A phenylalanine set between two aspartates is the most distinctive residue of this site, which lies in the C-terminal part of a type II toxin-antitoxin system VapB family antitoxin from Actinomycetes. The target sequence, possibly one domain of the protein, was: MSKTLIDIDDDLLAEAAIALGTGTKKDTVTHALQQAVDEARAKRRAALRELQKMAADGVFDFDKLEELDK

The starting design was a helical minibinder of 90 residues: SDAELIKEVIKVLITEDKELFKRKFSIPTVKIAISLMKDIVETSEELIKHLKKEGSEQAKKNIKFLKRLINALKIAIKKLEELLAEMEAQ

In silico complex, binder last:
């Protein structure tokens, strides 16, 4: 764990703390960062599941895509 | 959806018709597609690491699929980056 010095809008940070139910600036920032990371990971996993379904349904042509590497 | 964008981009890419591709997709859209494909490659690589610890026959089948998907997407990313460079040069 490392320390980082950042400038943050105090009003925005206060609103985030209320929305997240956190009691410190550190907890607020940590929770917000974790939430952003979790949302991005969930979105990528959902896209992967959709691609897997498309491949199973024969919609996704791996052979032709692989041929682009001539 | 993100997967639908990737599917649509790949469908045109495999035709190898550069003028059709440039007509259908904007530079910002191509940048989004490249970013999404890179994210999926990274997610797939992380999932393979997790599945290797599991060791089941279903996990082995999933790893085989993910490795093929990663290889195919890396090829698409390379071609898209070449196309993007051409589009930005025009």

All structures and binding effects described here are model predictions, and experiments might show otherwise.

That phenylalanine, target Phe62, was initially contacted by Phe65, Arg68, Leu69 and Ala72 of binder helix 4. Binder helix 1 lay along a stretch from target Glu50 to Leu68, and helix 3 met the target helix bearing Arg44 and Leu48. Each mutant was made from the working design, the best one so far, and compared with it. Changes always refer to the binder.

S1Y+E4M+E16L was computed to be strongly unfavorable. The binder's N-terminal Ser1 had hydrogen-bonded to target Glu50, Glu4 in helix 1 had grazed target Met54, and the loop residue Glu16 had rested on target Leu68 while forming a salt bridge with Lys70. Leucine cannot keep that charge pairing, but the mutant could not be reliably placed on the target, and no single change could be blamed.

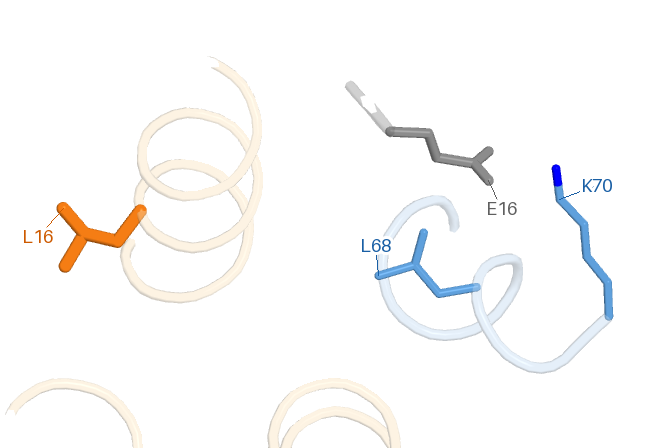
E16L near target Leu68 and Lys70, with the mutant laid onto the earlier pose (old side chain gray, new side chain orange, target residues blue). These views use one predicted model apiece and draw its polar contacts as dashes; only those that persist from model to model count as bonds in the text.

L13W+L66I+I75Y was also computed to be highly unfavorable. Binder Leu13 in helix 1 and Ile75 in helix 4 had both touched target Leu68, while binder Leu66 had lain against target Leu48. Two large aromatics may have crowded the space around Leu68, although the lack of a dependable model of the complex left this uncertain.

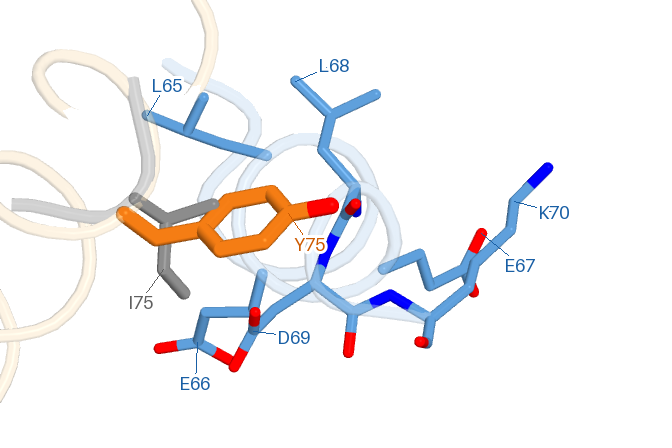
I75Y laid onto the earlier pose, near target Glu66, Leu68 and Asp69.

K7N was computed to be neutral. In helix 1, Lys7 had reached target Met54 and Val59, whereas the shorter asparagine reached only Met54. Elsewhere, binder Ala76 gained contact with target Leu65, and binder Glu4 came near the like-charged target Glu50. The lysine's longer reach seemed dispensable at this stage, but the change offered no advantage and was not kept.

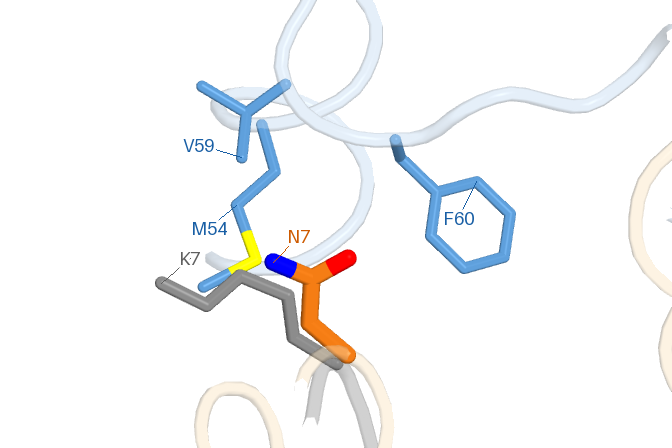
K7N with target Met54, Val59 and Phe60.

The single change A72M was computed to be favorable and gave a new working design. Methionine at this helix 4 position touched target Phe62 and Leu65, as alanine had, and nearby binder Leu69 gained contact with target Leu51. The flexible, nonpolar side chain may have helped this hydrophobic patch settle together, though its unchanged partners gave no sign that bulk itself was required.

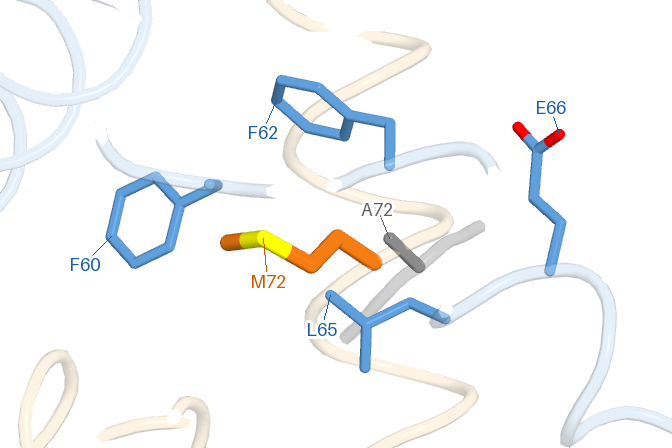
A72M among target Phe60, Phe62, Leu65 and Glu66.

For L66V+R68K+N71P, the computed effect was strongly unfavorable, and no credible arrangement with the target emerged. All three changes lay in helix 4. Binder Leu66 had contacted target Leu48, and binder Arg68 had lain on target Phe62 while forming salt bridges with Asp63 and Glu66. Asn71 had no stable partner, but proline lacks the backbone amide hydrogen that a helix needs. Distortion of the helix was therefore as plausible a cause as the shorter side chains at 66 and 68.

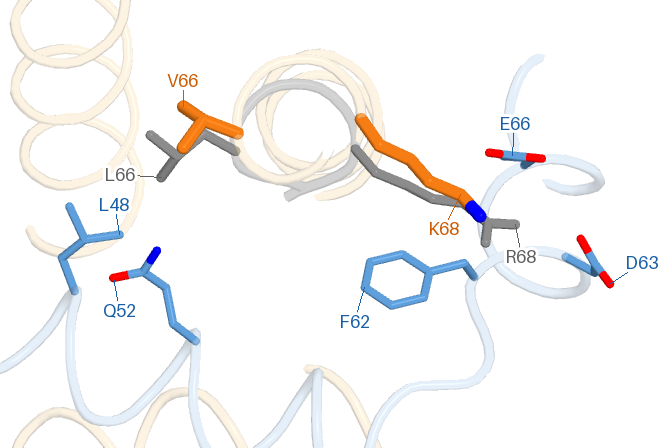
R68K and L66V laid onto the earlier pose, near target Leu48, Phe62, Asp63 and Glu66.

S44A+N62D was computed to be favorable, and both changes were carried forward. Binder position 44, in helix 3, had no lasting target contact before or after. In helix 4, Asn62 had likewise been unengaged, but Asp62 lay against target Leu48 and hydrogen-bonded to Gln52. A carboxylate is a good acceptor for a glutamine amide, and alanine favors helix more than serine does, so either change could have contributed.

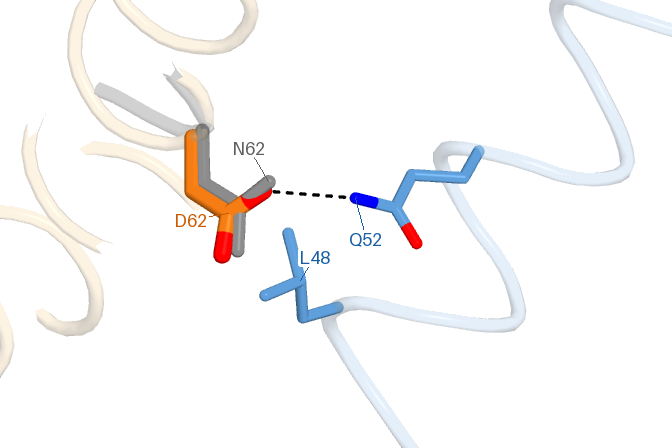
N62D near target Leu48 and Gln52, with the old binder laid onto the new pose.

K7M+L69F proved markedly unfavorable in the computation. Binder Lys7 had by now acquired a hydrogen bond to the backbone of target Asp57 and contacts with Gly58 and Val59; methionine kept only Val59. Binder Leu69 had fitted among target Leu51, Phe60 and Phe62, whereas phenylalanine exchanged Phe62 for Ala55. Binder Ile6, Ile14 and Ile40 also lost contacts, suggesting that the larger ring, the missing hydrogen bond or both had disturbed the wider fit.

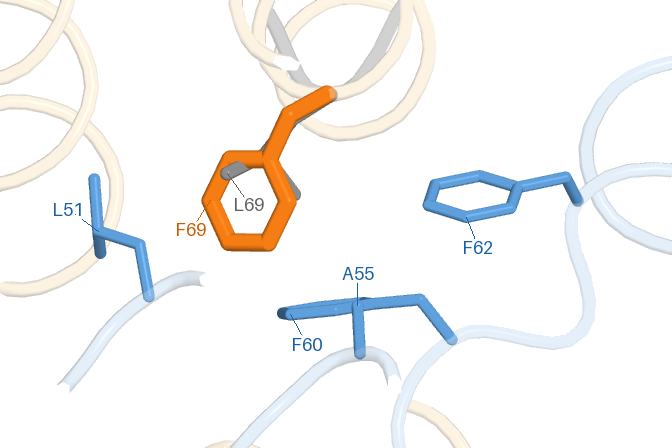
L69F among target Leu51, Ala55, Phe60 and Phe62.

E54D was computed to be unfavorable. Neither residue at this helix 3 position touched the target consistently, so the contacts offered no explanation. Aspartate has the same charge as glutamate but a lower helix propensity, which may have mattered within the binder.

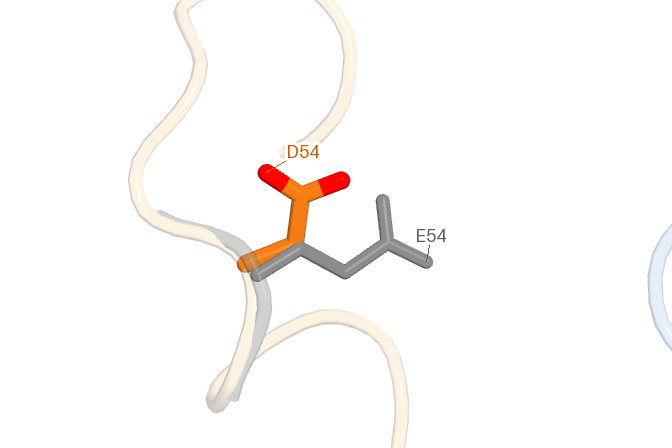
E54D, with no target residue close enough to be drawn.

The computed effect of A3P+E16K+Q58E was negligible, and the working design was retained. Binder Pro3 touched target Met54 as alanine had, binder Lys16 stayed on target Leu68, and position 58 in helix 4 remained unengaged. The salt bridge from Glu16 to target Lys70 was absent from the working design at this point, which may explain why reversing the charge was tolerated.

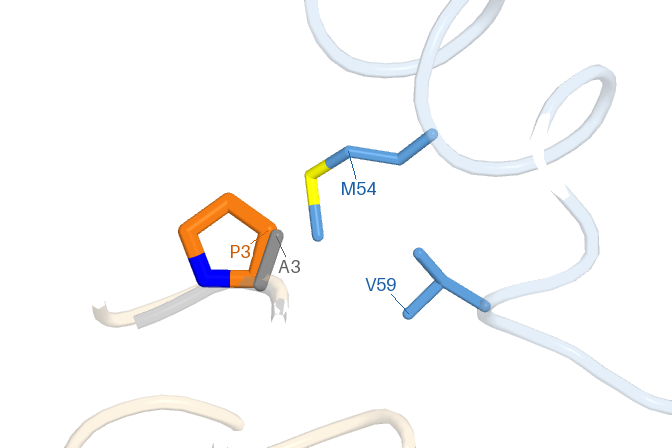
A3P with target Met54 and Val59.

E16I+F65Y was computed to be very unfavorable, with no trustworthy placement of the binder. Glu16 had contacted target Leu68, and binder Phe65 had sat among target Leu51, Gln52, Ala55 and Phe62. A tyrosine hydroxyl could be hard to accommodate in that largely nonpolar pocket, but an effect of the branched isoleucine on the binder's loop could not be excluded.

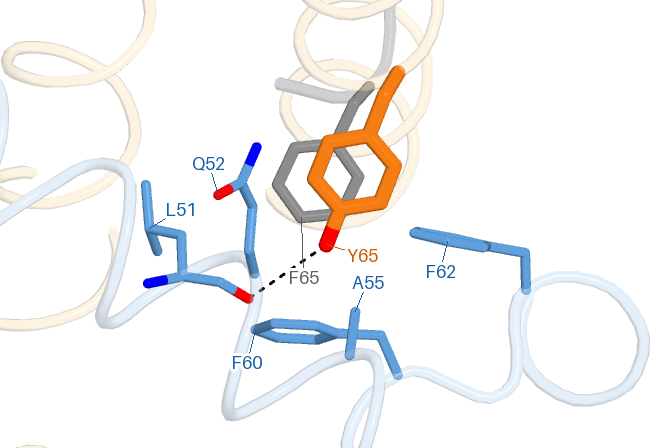
F65Y with target Leu51, Gln52, Ala55, Phe60 and Phe62.

A3P alone made essentially no computed difference and was not adopted. Contact with target Met54 persisted, although distant binder Lys79 lost its hydrogen bond to the backbone of target Leu68. Proline was probably tolerated because it sat at the start of helix 1, where its missing amide hydrogen matters little.

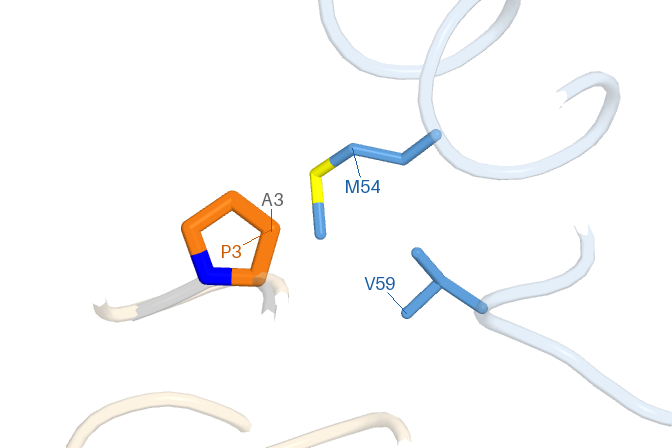
A3P as a single change, beside target Met54 and Val59.

L13F+F65Q+L73V was computed to be severely unfavorable. Binder Phe13 still met target Leu68, and Val73 in helix 4 still met target Phe60. Binder Gln65, however, only brushed target Gln52, giving up the ring's contacts with Leu51, Ala55 and Phe62. Binder Ala3 and Lys7 also lost contacts, while Ile75 gained one with target Leu65. The vacated hydrophobic pocket was the likeliest cause, though it was not tested separately here.

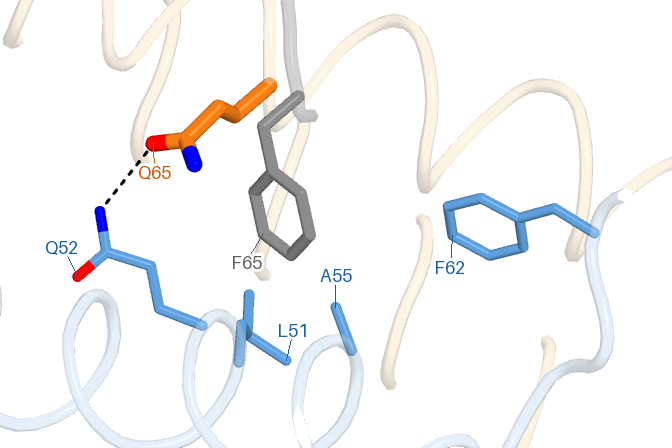
F65Q with target Leu51, Gln52, Ala55 and Phe62.

A large unfavorable effect was computed for I14W+R68F+I75H. In helix 1, Trp14 kept target Asp61 and Lys64 but touched Leu68 in place of Leu65. Binder Phe68 still lay on target Phe62 and Glu66 but could not form the arginine's salt bridges, and binder His75 lost the isoleucine's hold on target Glu66, Leu68 and Asp69. Binder Ile10 also left target Leu65. Both charge pairing and nonpolar fit appeared to suffer.

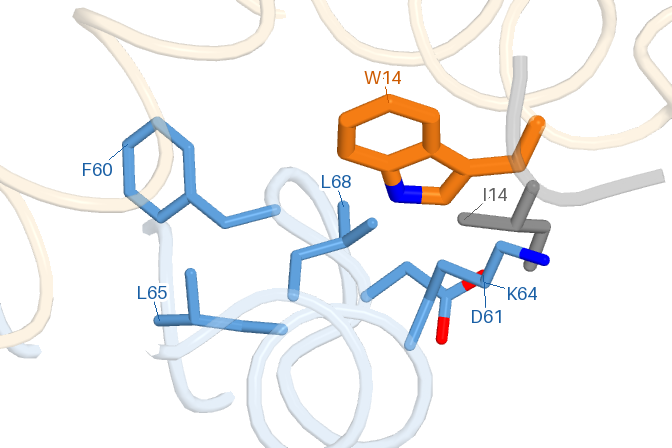
I14W with target Asp61, Lys64, Leu65 and Leu68.

E46D+K61E+M72A was computed to be favorable and became the working design. In helix 3, Asp46 came marginally into contact with target Arg44, an opposite charge, while position 61 in helix 4 stayed free of the target. The restored Ala72 kept target Phe62 and Leu65 but gave up Phe60, which the methionine had come to touch. Binder Ile40 now reached Phe60 and binder Ile75 reached target Leu65, although binder Lys79 lost its hydrogen bond. Neighbors may thus have compensated for the smaller side chain, but the gain could not be assigned to one change.

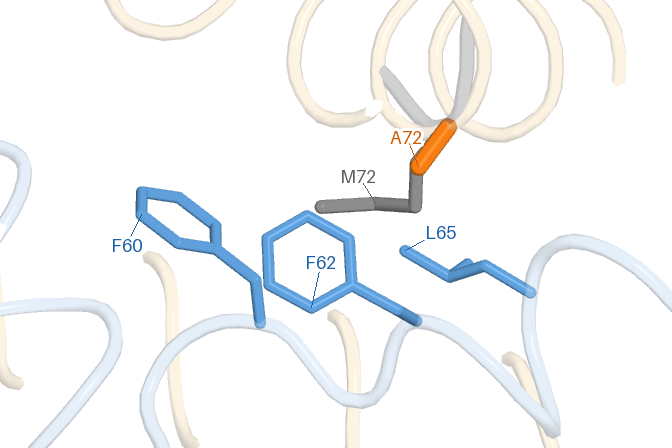
M72A with target Phe60, Phe62 and Leu65.

A3F+A76L came out as strongly unfavorable in the computation. Binder Phe3 remained on target Met54, and Leu76 in helix 4 made fuller contact with target Leu65 than alanine had. Binder Lys79 regained its hydrogen bond, but binder Ile6 lost target Val59 and Phe60, and binder Lys7 lost its bond to target Asp57. The added bulk may have pushed the target's loop away from helix 1.

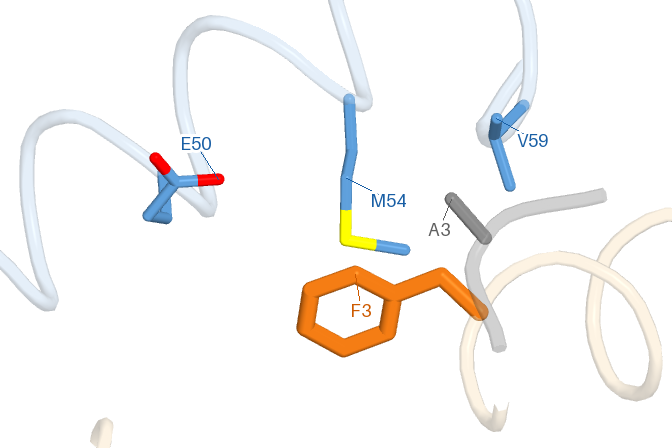
A3F with target Glu50, Met54 and Val59.

I14V was computed to be neutral and was not retained. Valine kept target Lys64 and Leu65 but no longer reached Asp61, while binder Ala76 settled against target Leu65. A slightly smaller branched side chain apparently sufficed here.

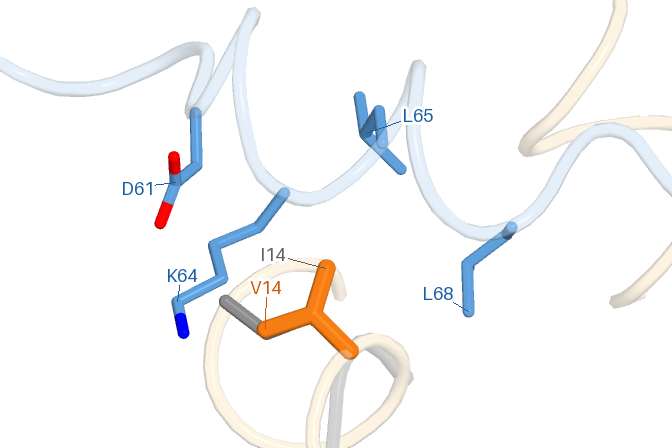
I14V with target Asp61, Lys64, Leu65 and Leu68.

F65T was computed to be unfavorable. Threonine held none of the ring's contacts with target Leu51, Gln52, Ala55 and Phe62, and the binder shifted on the target. Binder Ser1 and Ala3 moved to target Glu50, and binder Ile6 left target Val59 and Phe60. As a single change, this gave the clearest indication that Phe65 helped to set the position of the whole binder.

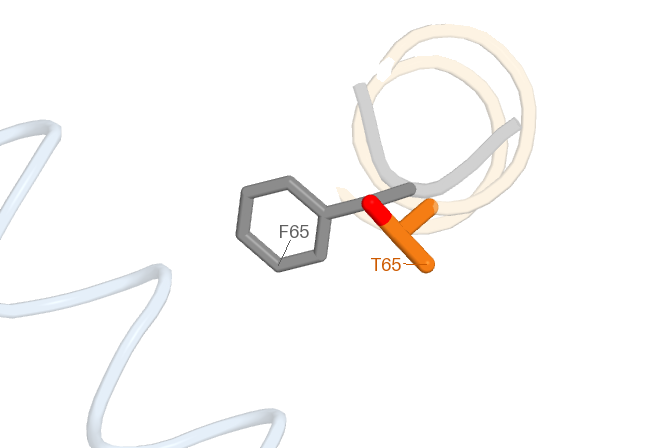
F65T, with the old binder laid onto the new pose and no target residue close enough to be drawn.

H50M+R68I+L69D was computed to be highly unfavorable and yielded no reliable complex. His50 in helix 3 had touched and hydrogen-bonded to target Arg44, and binder Arg68 had paired with target Asp63 and Glu66. Nonpolar replacements could not reproduce those polar interactions. Aspartate at binder position 69 would also have put a charge among target Leu51, Phe60 and Phe62, where shedding its water would be costly.

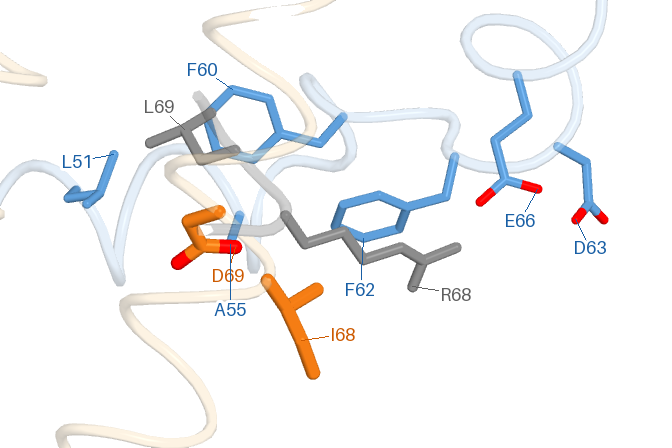
L69D and R68I with target Leu51, Phe60, Phe62, Asp63 and Glu66.

For I14F+D62Y+L69D, the computed outcome was again strongly unfavorable, and the binder's placement was uncertain. Binder Ile14 had contacted target Asp61, Lys64 and Leu65, and binder Asp62 had touched target Leu48 and bonded to Gln52. Aromatics may have crowded both sites. Replacing the hydrophobic Leu69 with a charge was a suspect shared with the preceding mutant, but it was never examined alone.

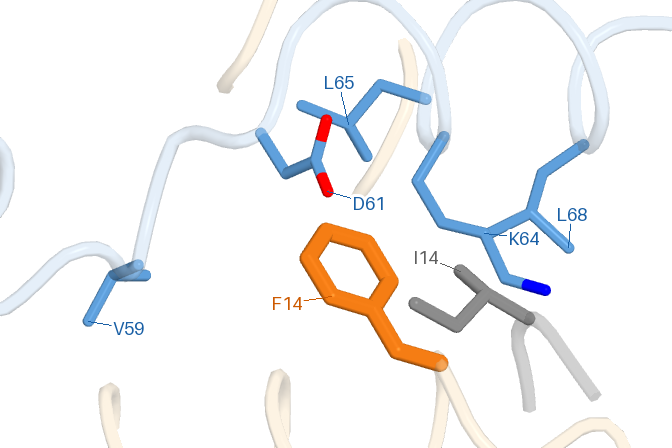
I14F with target Asp61, Lys64, Leu65 and Leu68.

The best design overall carried S44A+E46D+K61E+N62D, with position 72 back at alanine. It was computed to be far more favorable than the start, and its interface was predicted with confidence. Its sequence was: SDAELIKEVIKVLITEDKELFKRKFSIPTVKIAISLMKDIVETAEDLIKHLKKEGSEQAKEDIKFLKRLINALKIAIKKLEELLAEMEAQ

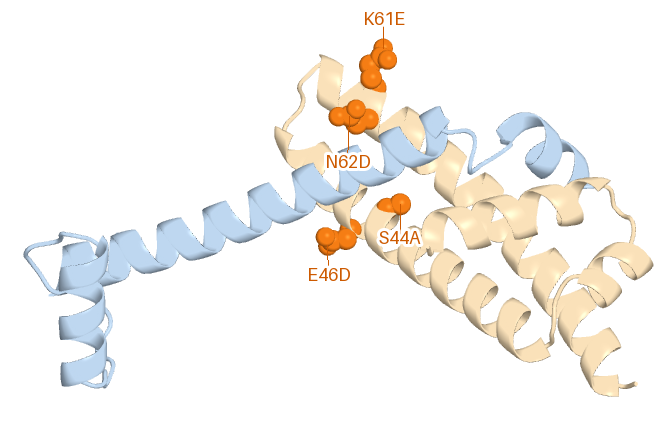
The final complex, with the target pale blue, the binder pale orange and side chains differing from the start shown as orange spheres.

Overall, the predictions favored a closely fitted nonpolar surface against target Leu51, Phe60, Phe62, Leu65 and Leu68. Binder Phe65 and Leu69 formed its center, supported by the aliphatic Ile6, Ile10, Leu13, Ile14, Ile40, Leu73 and Ile75, while binder Leu47 and Leu66 covered target Leu48. Position 72 accepted alanine or methionine depending on context, and valine could stand in at 14. Around the edge, the favored design matched polar partners: binder Arg68 with target Asp63 and Glu66, binder Asp62 with target Gln52, and binder His50 with target Arg44. Binder Lys7 and Glu16 added bonds to the target's Asp57 backbone and Lys70, but each had been replaceable at an earlier stage.

The predictions argued against threonine at binder position 65 and aspartate at 54, each tested alone. Less directly, from combined changes, they disfavored other polar groups at 65, a charge or an aromatic ring at 69, loss of the arginine at 68, proline within helix 4, and bulkier side chains at already fitted positions such as 13, 14 and 75.